The target is a FAD-binding PCMH-type domain-containing protein from Bacillota, possibly just one domain of it.

Target sequence: MELKGFEFVIGSMVTLRELETHPGFCVYTKGAARDSVKDIVGVQFRNLATVGGSLYGRFGFSDVLTFFLALDTQVELYHAGRVSLEEFSGMPKDRDILVRVIVKKHSLACTYLAHRNTRTDFPVLACALSVDEREGKIVVGARPSKAVMWKMTSEEAKKLREGKLTDGEKEAMFERVSGETVLGSNMRASREYREHLLGVLMERGLDALNQEAQGGEQA

Starting binder: HSAAARRRLAERLMVAAALPMMGVLGETEDDGEAERKVRSRLRKAYDQVRDGLTPDERREFRAIIRSGADGDELLRRYLALFERVAA

Structure prediction before any mutation:
């Protein structure tokens, strides 16, 4: 896992344990890289599981997919070359090989939140939020379907970068994202419970980003 | 029952079932088909690894196979067993 100029280059065989402990990437993502993997099963699994495998599978429960969709992420496929992670997530599975993950650096604020019924369970719902100088993103994972990414409006992103997003604006964002996101039921939780959790996680995530922009003045 | 034997068993559990089940769940969109395929992989894995498991671990493995769980929950229960074996 290497920083090359303005991007991180992450080989597909980088383990989840290596990801959660990488100082430079954890600093860049404001701890969200660690938060995204720390509760995945346990340390024995994370010593064997890879970033490439976790993204290639495009699992509904994948914290890794949810997290990386909030970043400026491309994947490099052996035959198809570099494509955005969002595009890759929608592609049918084929025989191509995921070689590496590329994360372009920005002036990033980022947070990762998930609710689990027990500490090492798969997430009931996951939410990654980010804002940089270009755009803001809200990623909803474990729906139980695979993660989906929504972009903030330019005004929402601007206010969030300035630490000025209001409670009314947070509620309006939730109503829009909830109305557009298909949430389902499974043995882990109902659709209705997931909708409630989405509100909780989005509020917490937006508050965290709002406070980060203010340098912790609201603490 | 040595630490090395338990680590080799954990690696076999990862290869025999965990990775194949993740592959099935990633490529199969129909929930019923995914569950059937995951359960099939669990049965094959049990035959491969059962001699290395304790009696309690064998009971837990078989209970996972026989459960009414969906594919995601089958994988989750299997990974919990994996962590205990590998601990």
């Amino acid at each position: 896992m290497e920083l090359k100029g303005f991007e991180f280059v992450i080989g597909s065989m980088v383990t989840l344990r290596e990801l959660e402990t990488h100082p430079g990437f954890c600093v860049y993502t404001k701890g969200a890289a660690r938060d995204s993997v720390k509760d995945i099963v346990g340390v024995q699994f994370r010593n064997l599981a890879t970033v490439g495998g976790s993204l290639y599978g495009r699992f509904g429960f994948s914290d890794v997919l949810t997290f990386f969709l909030a970043l400026d992420t491309q994947v490099e496929l052996y035959h198809a070359g570099r494509v955005s992670l969002e595009e890759f997530s929608g592609m049918p599975k084929d025989r191509d090989i995921l070689v590496r993950v590329i994360v372009k650096k920005h002036s990033l604020a980022c947070t990762y939140l998930a609710h689990r019924n027990t500490r090492t369970d798969f997430p009931v719902l996951a939410c990654a939020l980010s804002v940089d100088e270009r755009e803001g993103k809200i990623v909803v994972g474990a729906r139980p379907s695979k993660a989906v990414m929504w972009k903030m409006t330019s005004e929402e992103a601007k206010k969030l970068r300035e630490g000025k997003l209001t409670d009314g604006e947070k509620e309006a964002m939730f109503e829009r994202v909830s109305g557009e996101t298909v949430l389902g039921s499974n043995m882990r939780a109902s659709r209705e419970y997931r909708e409630h959790l989405l509100g909780v996680l989005m509020e917490r995530g937006l508050d965290a980003l709002n406070q980060e922009a203010q340098g912790g003045e609201q603490a | 029952h040595s630490a090395a034997a338990r680590r080799r068993l954990a690696e076999r559990l990862m290869v025999a079932a965990a990775l194949p089940m993740m592959g099935v769940l990633g490529e199969t969109e129909d929930d019923g088909e995914a569950e059937r395929k995951v359960r099939s992989r669990l049965r094959k894995a049990y035959d491969q690894v059962r001699d290395g498991l304790t009696p309690d671990e064998r009971r837990e493995f078989r209970a996972i196979i026989r459960s009414g769980a969906d594919g995601d929950e089958l994988l989750r229960r299997y990974l919990a067993l994996f962590e205990r074996v590998a601990a």

All structures here are computer models, and every effect on binding is predicted from them rather than measured.

## Round 1: Asp70

Binder Asp70 sits in a loop, against the target's Met187. What happens when p.Asp70Asn removes its charge?

Prediction: A large gain, making this variant the current lead. Asn70 still rests on Met187, so the contact itself does not explain the difference. A neutral amide may be easier to shield from water beside a greasy methionine.

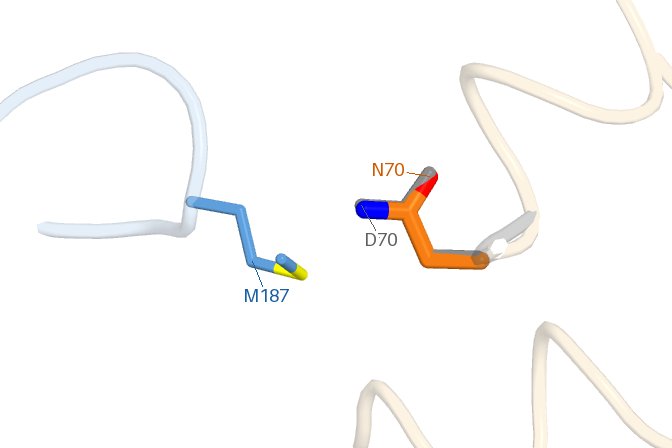
The p.Asp70Asn site beside target Met187, with the old side chain gray, the new one orange and target residues blue. In every panel, a dashed line is a polar contact in that particular model; the discussion ignores those that don't recur across predictions.

## Round 2: Arg76

On binder helix 4, Arg76 forms a salt bridge with the target's Asp121. Can p.Arg76Gln, polar but uncharged, stand in?

Prediction: No, the loss is large, and the binder cannot be placed reliably. Glutamine is shorter and cannot pair charges with Asp121, which probably removes an anchor.

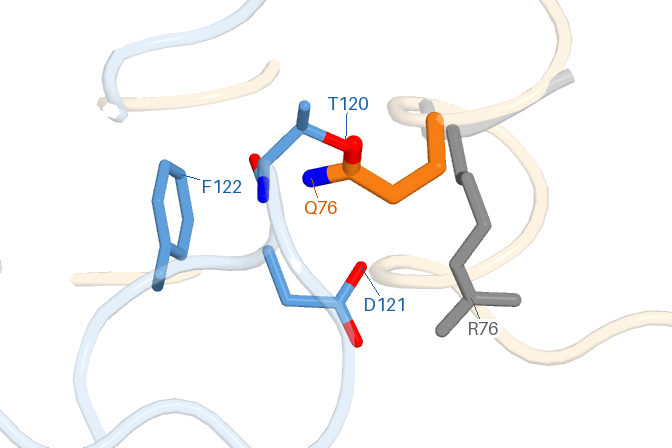
The p.Arg76Gln variant overlaid on the earlier pose, near target Thr120, Asp121 and Phe122.

## Round 3: Gly23

Gly23, in binder helix 1, just grazes the target's Phe59. What comes of adding an aromatic ring through p.Gly23Phe?

Prediction: A large loss, with no dependable binding pose. Two phenylalanines can pack well together, but there may be no room here for a second ring.

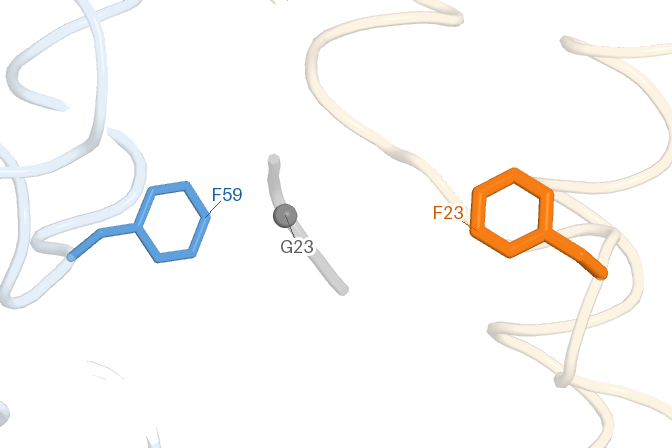
The p.Gly23Phe variant overlaid on the earlier pose, beside target Phe59.

## Round 4: Leu75 and Arg76

On helix 4, binder Leu75 lies against target Phe122, while Arg76 pairs with target Asp121. How does p.Leu75Lys + p.Arg76Lys fare?

Prediction: The pair brings a large loss and leaves the binding mode uncertain. Lys75 would set a charge against an aromatic ring, and Lys76, though positive, lacks arginine's broad hydrogen-bonding tip. Either could be responsible.

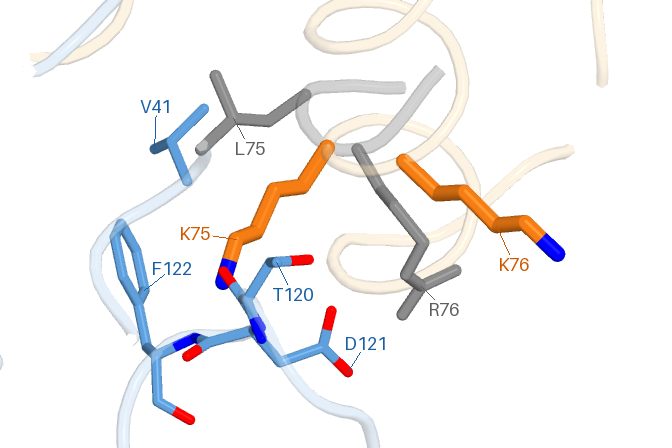
The p.Leu75Lys + p.Arg76Lys variant overlaid on the earlier pose, near target Val41, Thr120, Asp121 and Phe122.

## Round 5: Leu79 and Glu83

Further along helix 4, binder Leu79 contacts target Val41 and Phe45. Binder Glu83 nestles against target Val41, Gly42 and Gln44, and hydrogen-bonds to the backbone of Gly42, Gln44 and Phe45. How much do the conservative replacements p.Leu79Ile + p.Glu83Gln matter?

Prediction: They produce a large loss. Both new residues only skim the target, and the hydrogen bonds vanish. The binder shifts, its Val15 replacing Glu11 and Met14 at the target surface. Isoleucine's branching may fit poorly, and an amide probably holds backbone NH groups less well than a carboxylate does, but the two effects cannot be separated.

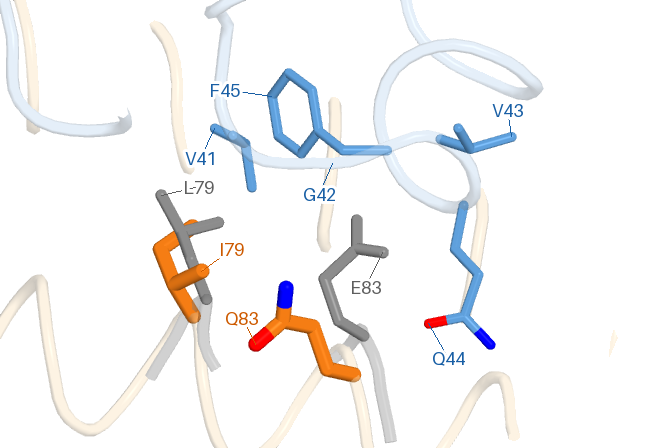
The p.Leu79Ile + p.Glu83Gln sites with target Val41, Gly42, Val43, Gln44 and Phe45.

## Round 6: Arg7

Early in helix 1, binder Arg7 brushes target Asn47 and Leu48. What does the broad ring of p.Arg7Trp do here?

Prediction: A large loss follows, and no pose is trustworthy. Such faint contacts hardly explain it, though tryptophan may crowd the edge of the interface.

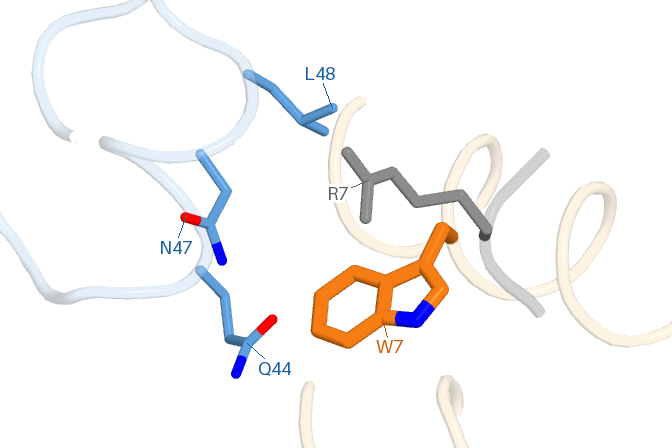
The p.Arg7Trp variant overlaid on the earlier pose, near target Gln44, Asn47 and Leu48.

## Round 7: Gly26 and Asn70

Binder Gly26, in helix 1, lightly touches target Phe59 and Phe61, and the binder's loop residue Asn70 meets target Met187. What if p.Gly26Gln + p.Asn70Trp enlarges both?

Prediction: A loss. Gln26 reaches target Gly60, Phe61 and Pro144, hydrogen-bonding to the Pro144 backbone, but Trp70 finds no stable partner. The pose moves, again bringing binder Val15 in for Glu11 and Met14. The new contacts apparently do not make up for what is given away.

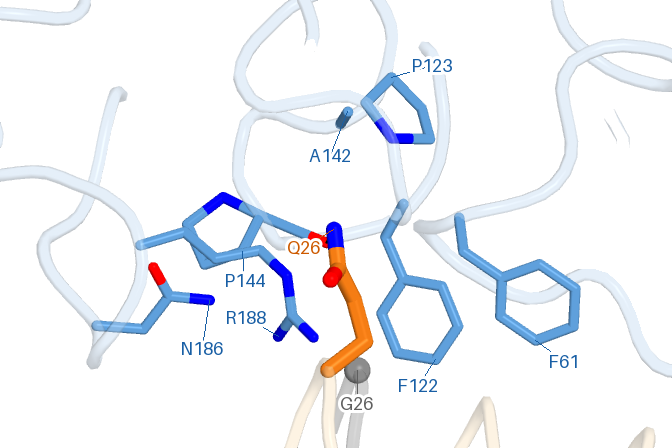
The p.Gly26Gln site, old binder overlaid on the new pose, among target residues including Phe61, Phe122 and Pro144.

## Round 8: Glu27 and Arg76

Binder Glu27, in helix 1, touches target Phe59 and forms a salt bridge with target Lys93; binder Arg76 forms another with target Asp121. Where does p.Glu27Asp + p.Arg76Ile lead?

Prediction: To a large loss. Asp27 keeps its salt bridge but leaves Phe59, while Ile76 merely grazes target Asp121, Phe122 and Arg188. Binder Met22 and Leu25 also come off Phe122. Given round 2, removing the arginine is the likelier cause.

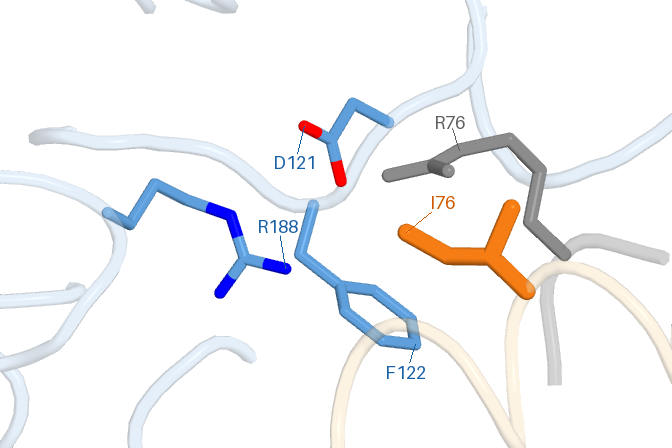
The p.Arg76Ile site with target Asp121, Phe122 and Arg188.

## Round 9: Lys37

Lys37, on binder helix 2, has no lasting contact with the target. Does p.Lys37Gln make any difference?

Prediction: Yes, a gain, and the variant becomes the current lead. Gln37 also stays clear of the target, but binder Val15 now packs against target Phe45, Leu48 and Ala49 in place of Glu11 and Met14. That exchange also accompanied losses in rounds 5 and 7, so the contacts leave this gain unexplained.

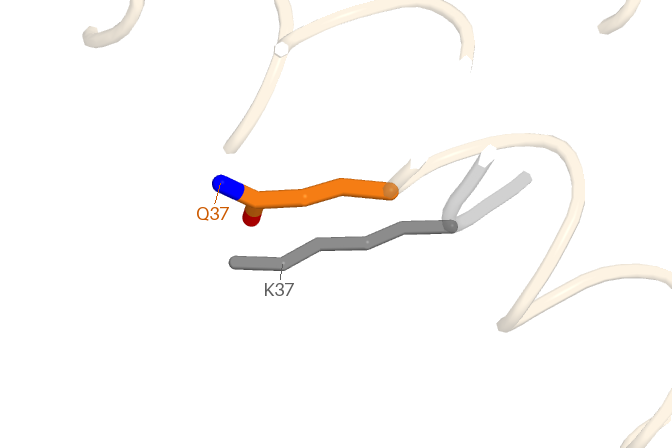
The p.Lys37Gln site, with no target residue close enough to draw.

## Round 10: Ala18

In helix 1, binder Ala18 makes glancing contact with target Phe45. What is the effect of deleting its methyl group with p.Ala18Gly?

Prediction: The loss is large, with no reliable pose. Glycine may loosen the helix and leave a gap beside Phe45.

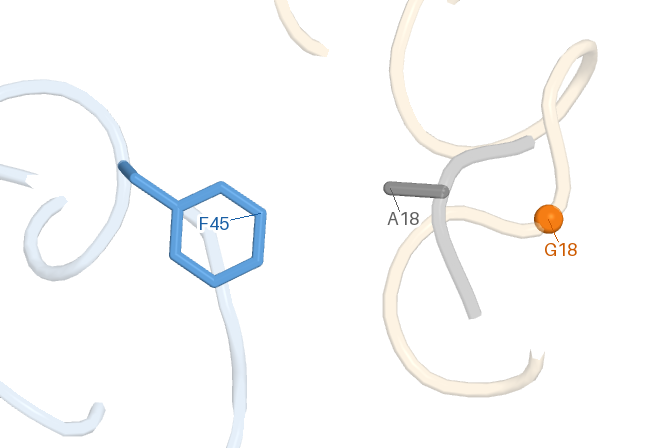
The p.Ala18Gly variant overlaid on the earlier pose, beside target Phe45.

## Round 11: Glu11

Binder Glu11, in helix 1, now only brushes target Leu48. How does the charge reversal p.Glu11Arg play out?

Prediction: Essentially no change, so the current lead stays. Arg11 brushes Leu48 too, suggesting a peripheral site that accepts either charge. Elsewhere, the salt bridge from binder Arg76 to target Asp121 drops out, perhaps offset by binder Met22 and Leu25 reaching target Phe122.

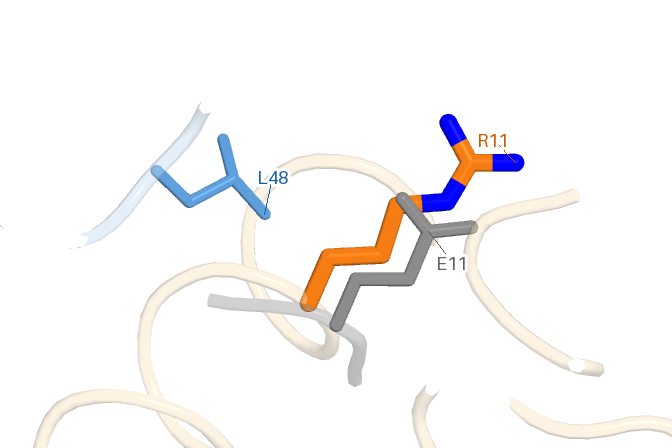
The p.Glu11Arg site beside target Leu48.

## Round 12: Leu25 and Gly26

In helix 1, binder Leu25 rests on target Phe61, and binder Gly26 skims target Phe61, Pro144 and Ser145. What follows from p.Leu25Ser + p.Gly26Val?

Prediction: A large loss. The binder shifts, leaving Ser25 without a partner and Val26 grazing target Ile97. Binder Arg76, Leu79 and Glu83 each lose a contact. Serine is probably too small and polar to cover Phe61, and valine may crowd its surroundings.

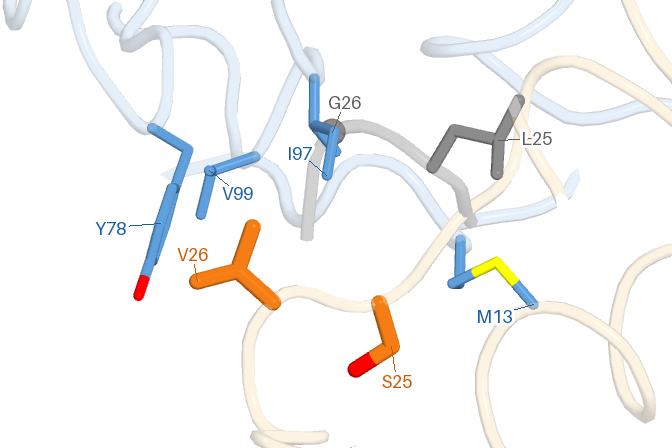
The p.Leu25Ser + p.Gly26Val sites, old binder overlaid on the new pose, near target Met13, Tyr78, Ile97 and Val99.

## Round 13: Arg66

Arg66, on binder helix 3, makes no steady contact with the target. What happens when p.Arg66Asp flips its charge?

Prediction: The result is a loss. Asp66 remains off the interface, while binder Glu11 and Met14 take back Val15's place. No direct contact explains this, though aspartate is a poor helix former and may unsettle the fold.

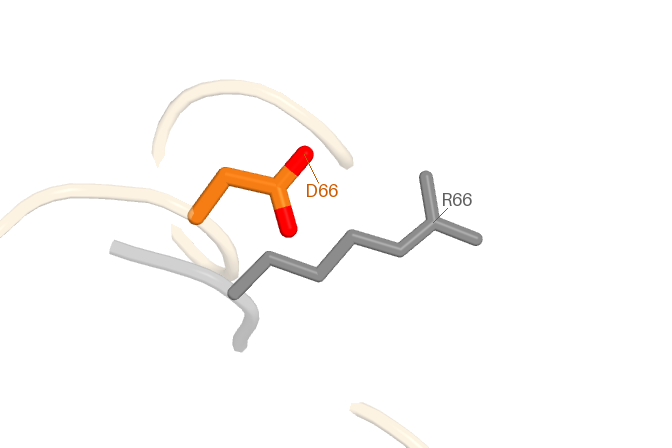
The p.Arg66Asp site, with no target residue close enough to draw.

## Round 14: Phe82

On helix 4, binder Phe82 spans target Gln44, Phe45 and Leu48. Can p.Phe82Leu do the same job?

Prediction: No, it gives a loss. Leu82 retains only Phe45, although binder Met22 picks up target Phe122. Leucine is hydrophobic but seems too small to cover the whole patch.

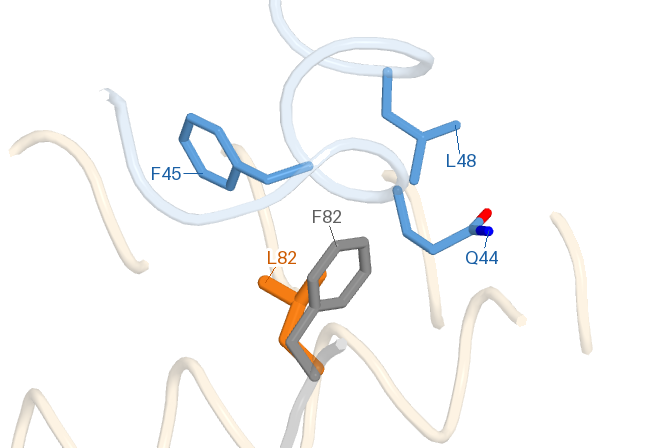
The p.Phe82Leu site with target Gln44, Phe45 and Leu48.

## Round 15: Glu11 and Pro20

In helix 1, binder Glu11 and Pro20 lightly touch target Leu48 and Phe59, respectively. What does p.Glu11Arg + p.Pro20Glu bring?

Prediction: A gain, and both replacements enter the current lead. Arg11 still grazes Leu48, Glu20 has no steady target contact, and binder Glu83 loses its hydrogen bond to target Gly42. Since p.Glu11Arg alone was neutral, p.Pro20Glu probably matters, by itself or together with Arg11. Removing a proline may steady the helix by restoring a backbone hydrogen bond.

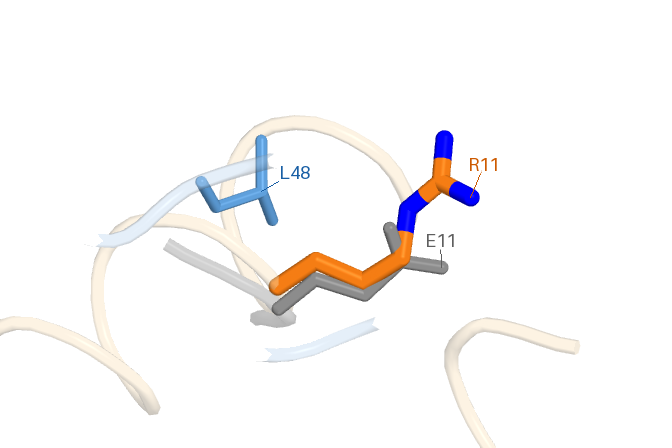
The p.Glu11Arg site beside target Leu48 in this double variant.

## Round 16: Phe82 and Ala86

Near the end of helix 4, binder Phe82 covers target Gln44, Phe45 and Leu48, and binder Ala86 sits against Gln44. How do the charges of p.Phe82Glu + p.Ala86Lys suit this patch?

Prediction: Poorly, with a large loss. Both new residues hydrogen-bond with Gln44, Glu82 through a backbone bond. However, Glu82 keeps only Phe45 as a packing partner, and binder Glu83 loses its hold on target Gly42 and Gln44. As in round 14, losing the ring probably contributes.

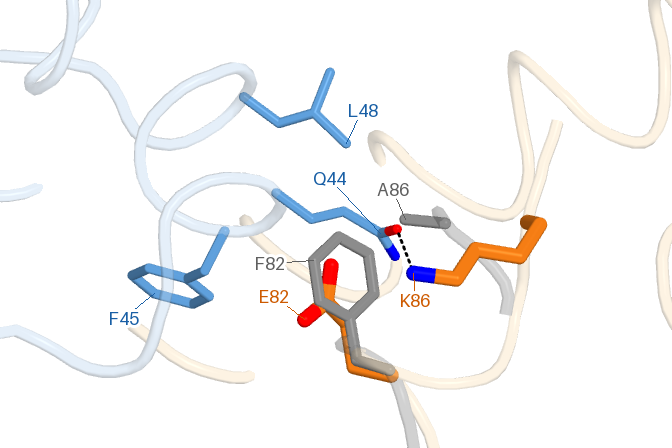
The p.Phe82Glu + p.Ala86Lys sites with target Gln44, Phe45 and Leu48.

## Round 17: Glu27

Binder Glu27, in helix 1, pairs with target Lys93. What happens when p.Glu27Arg makes both partners positive?

Prediction: Little changes, and the current lead is kept. Arg27 lies near Lys93 despite their like charges. Water may screen this pair, so the salt bridge probably contributes little.

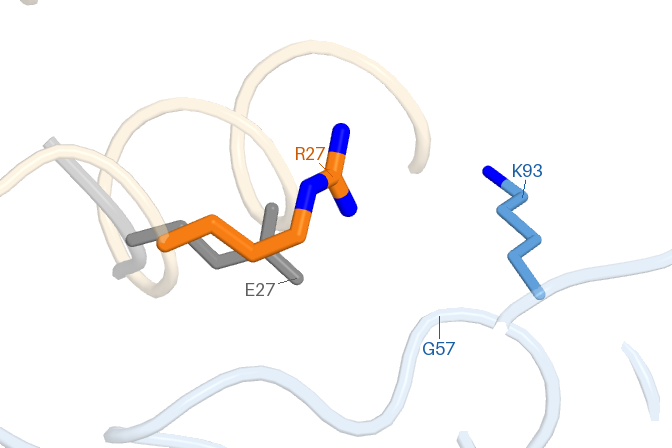
The p.Glu27Arg site with target Gly57 and Lys93.

## What the target favors

The best design comes from round 15 and carries p.Glu11Arg + p.Pro20Glu + p.Lys37Gln + p.Asp70Asn. It shows a large predicted gain over the start, with a confidently modelled interface.

Final binder: HSAAARRRLARRLMVAAALEMMGVLGETEDDGEAERQVRSRLRKAYDQVRDGLTPDERREFRAIIRSGANGDELLRRYLALFERVAA

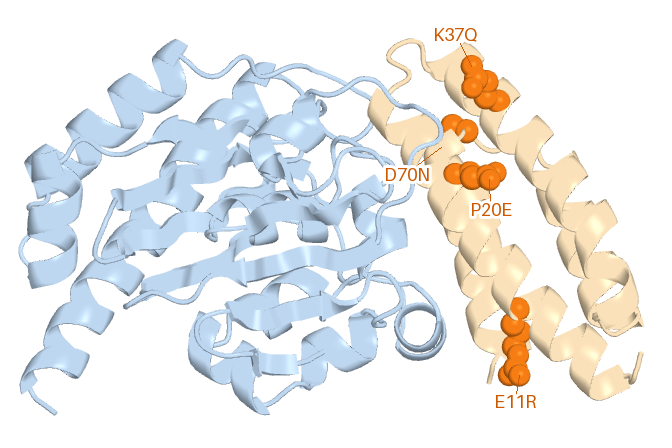
The final complex, with the target pale blue, the binder pale orange and side chains that differ from the start as orange spheres.

The predictions favor hydrophobic side chains from helices 1 and 4 over the target's nonpolar surface. Binder Val15, Leu19, Met22, Leu79 and Phe82 surround target Phe45, with the ring of Phe82 also covering Gln44 and Leu48. Binder Met22 and Leu25 meet target Phe61, while Leu75 and Leu79 meet target Phe122.

Among the binder's polar residues, the models favor Arg76 facing target Asp121, Glu83 against the backbone of target Gln44 and Phe45, and neutral Asn70 beside target Met187. Binder positions 11 and 27 tolerate either charge, and the gains involving Glu20 and Gln37 appear indirect.

The predictions argue against bulky rings at binder positions 7 and 23, glycine at 18, aspartate at 66, and smaller or charged side chains in the hydrophobic patch. Extra hydrogen bonds do not rescue variants that give up existing packing.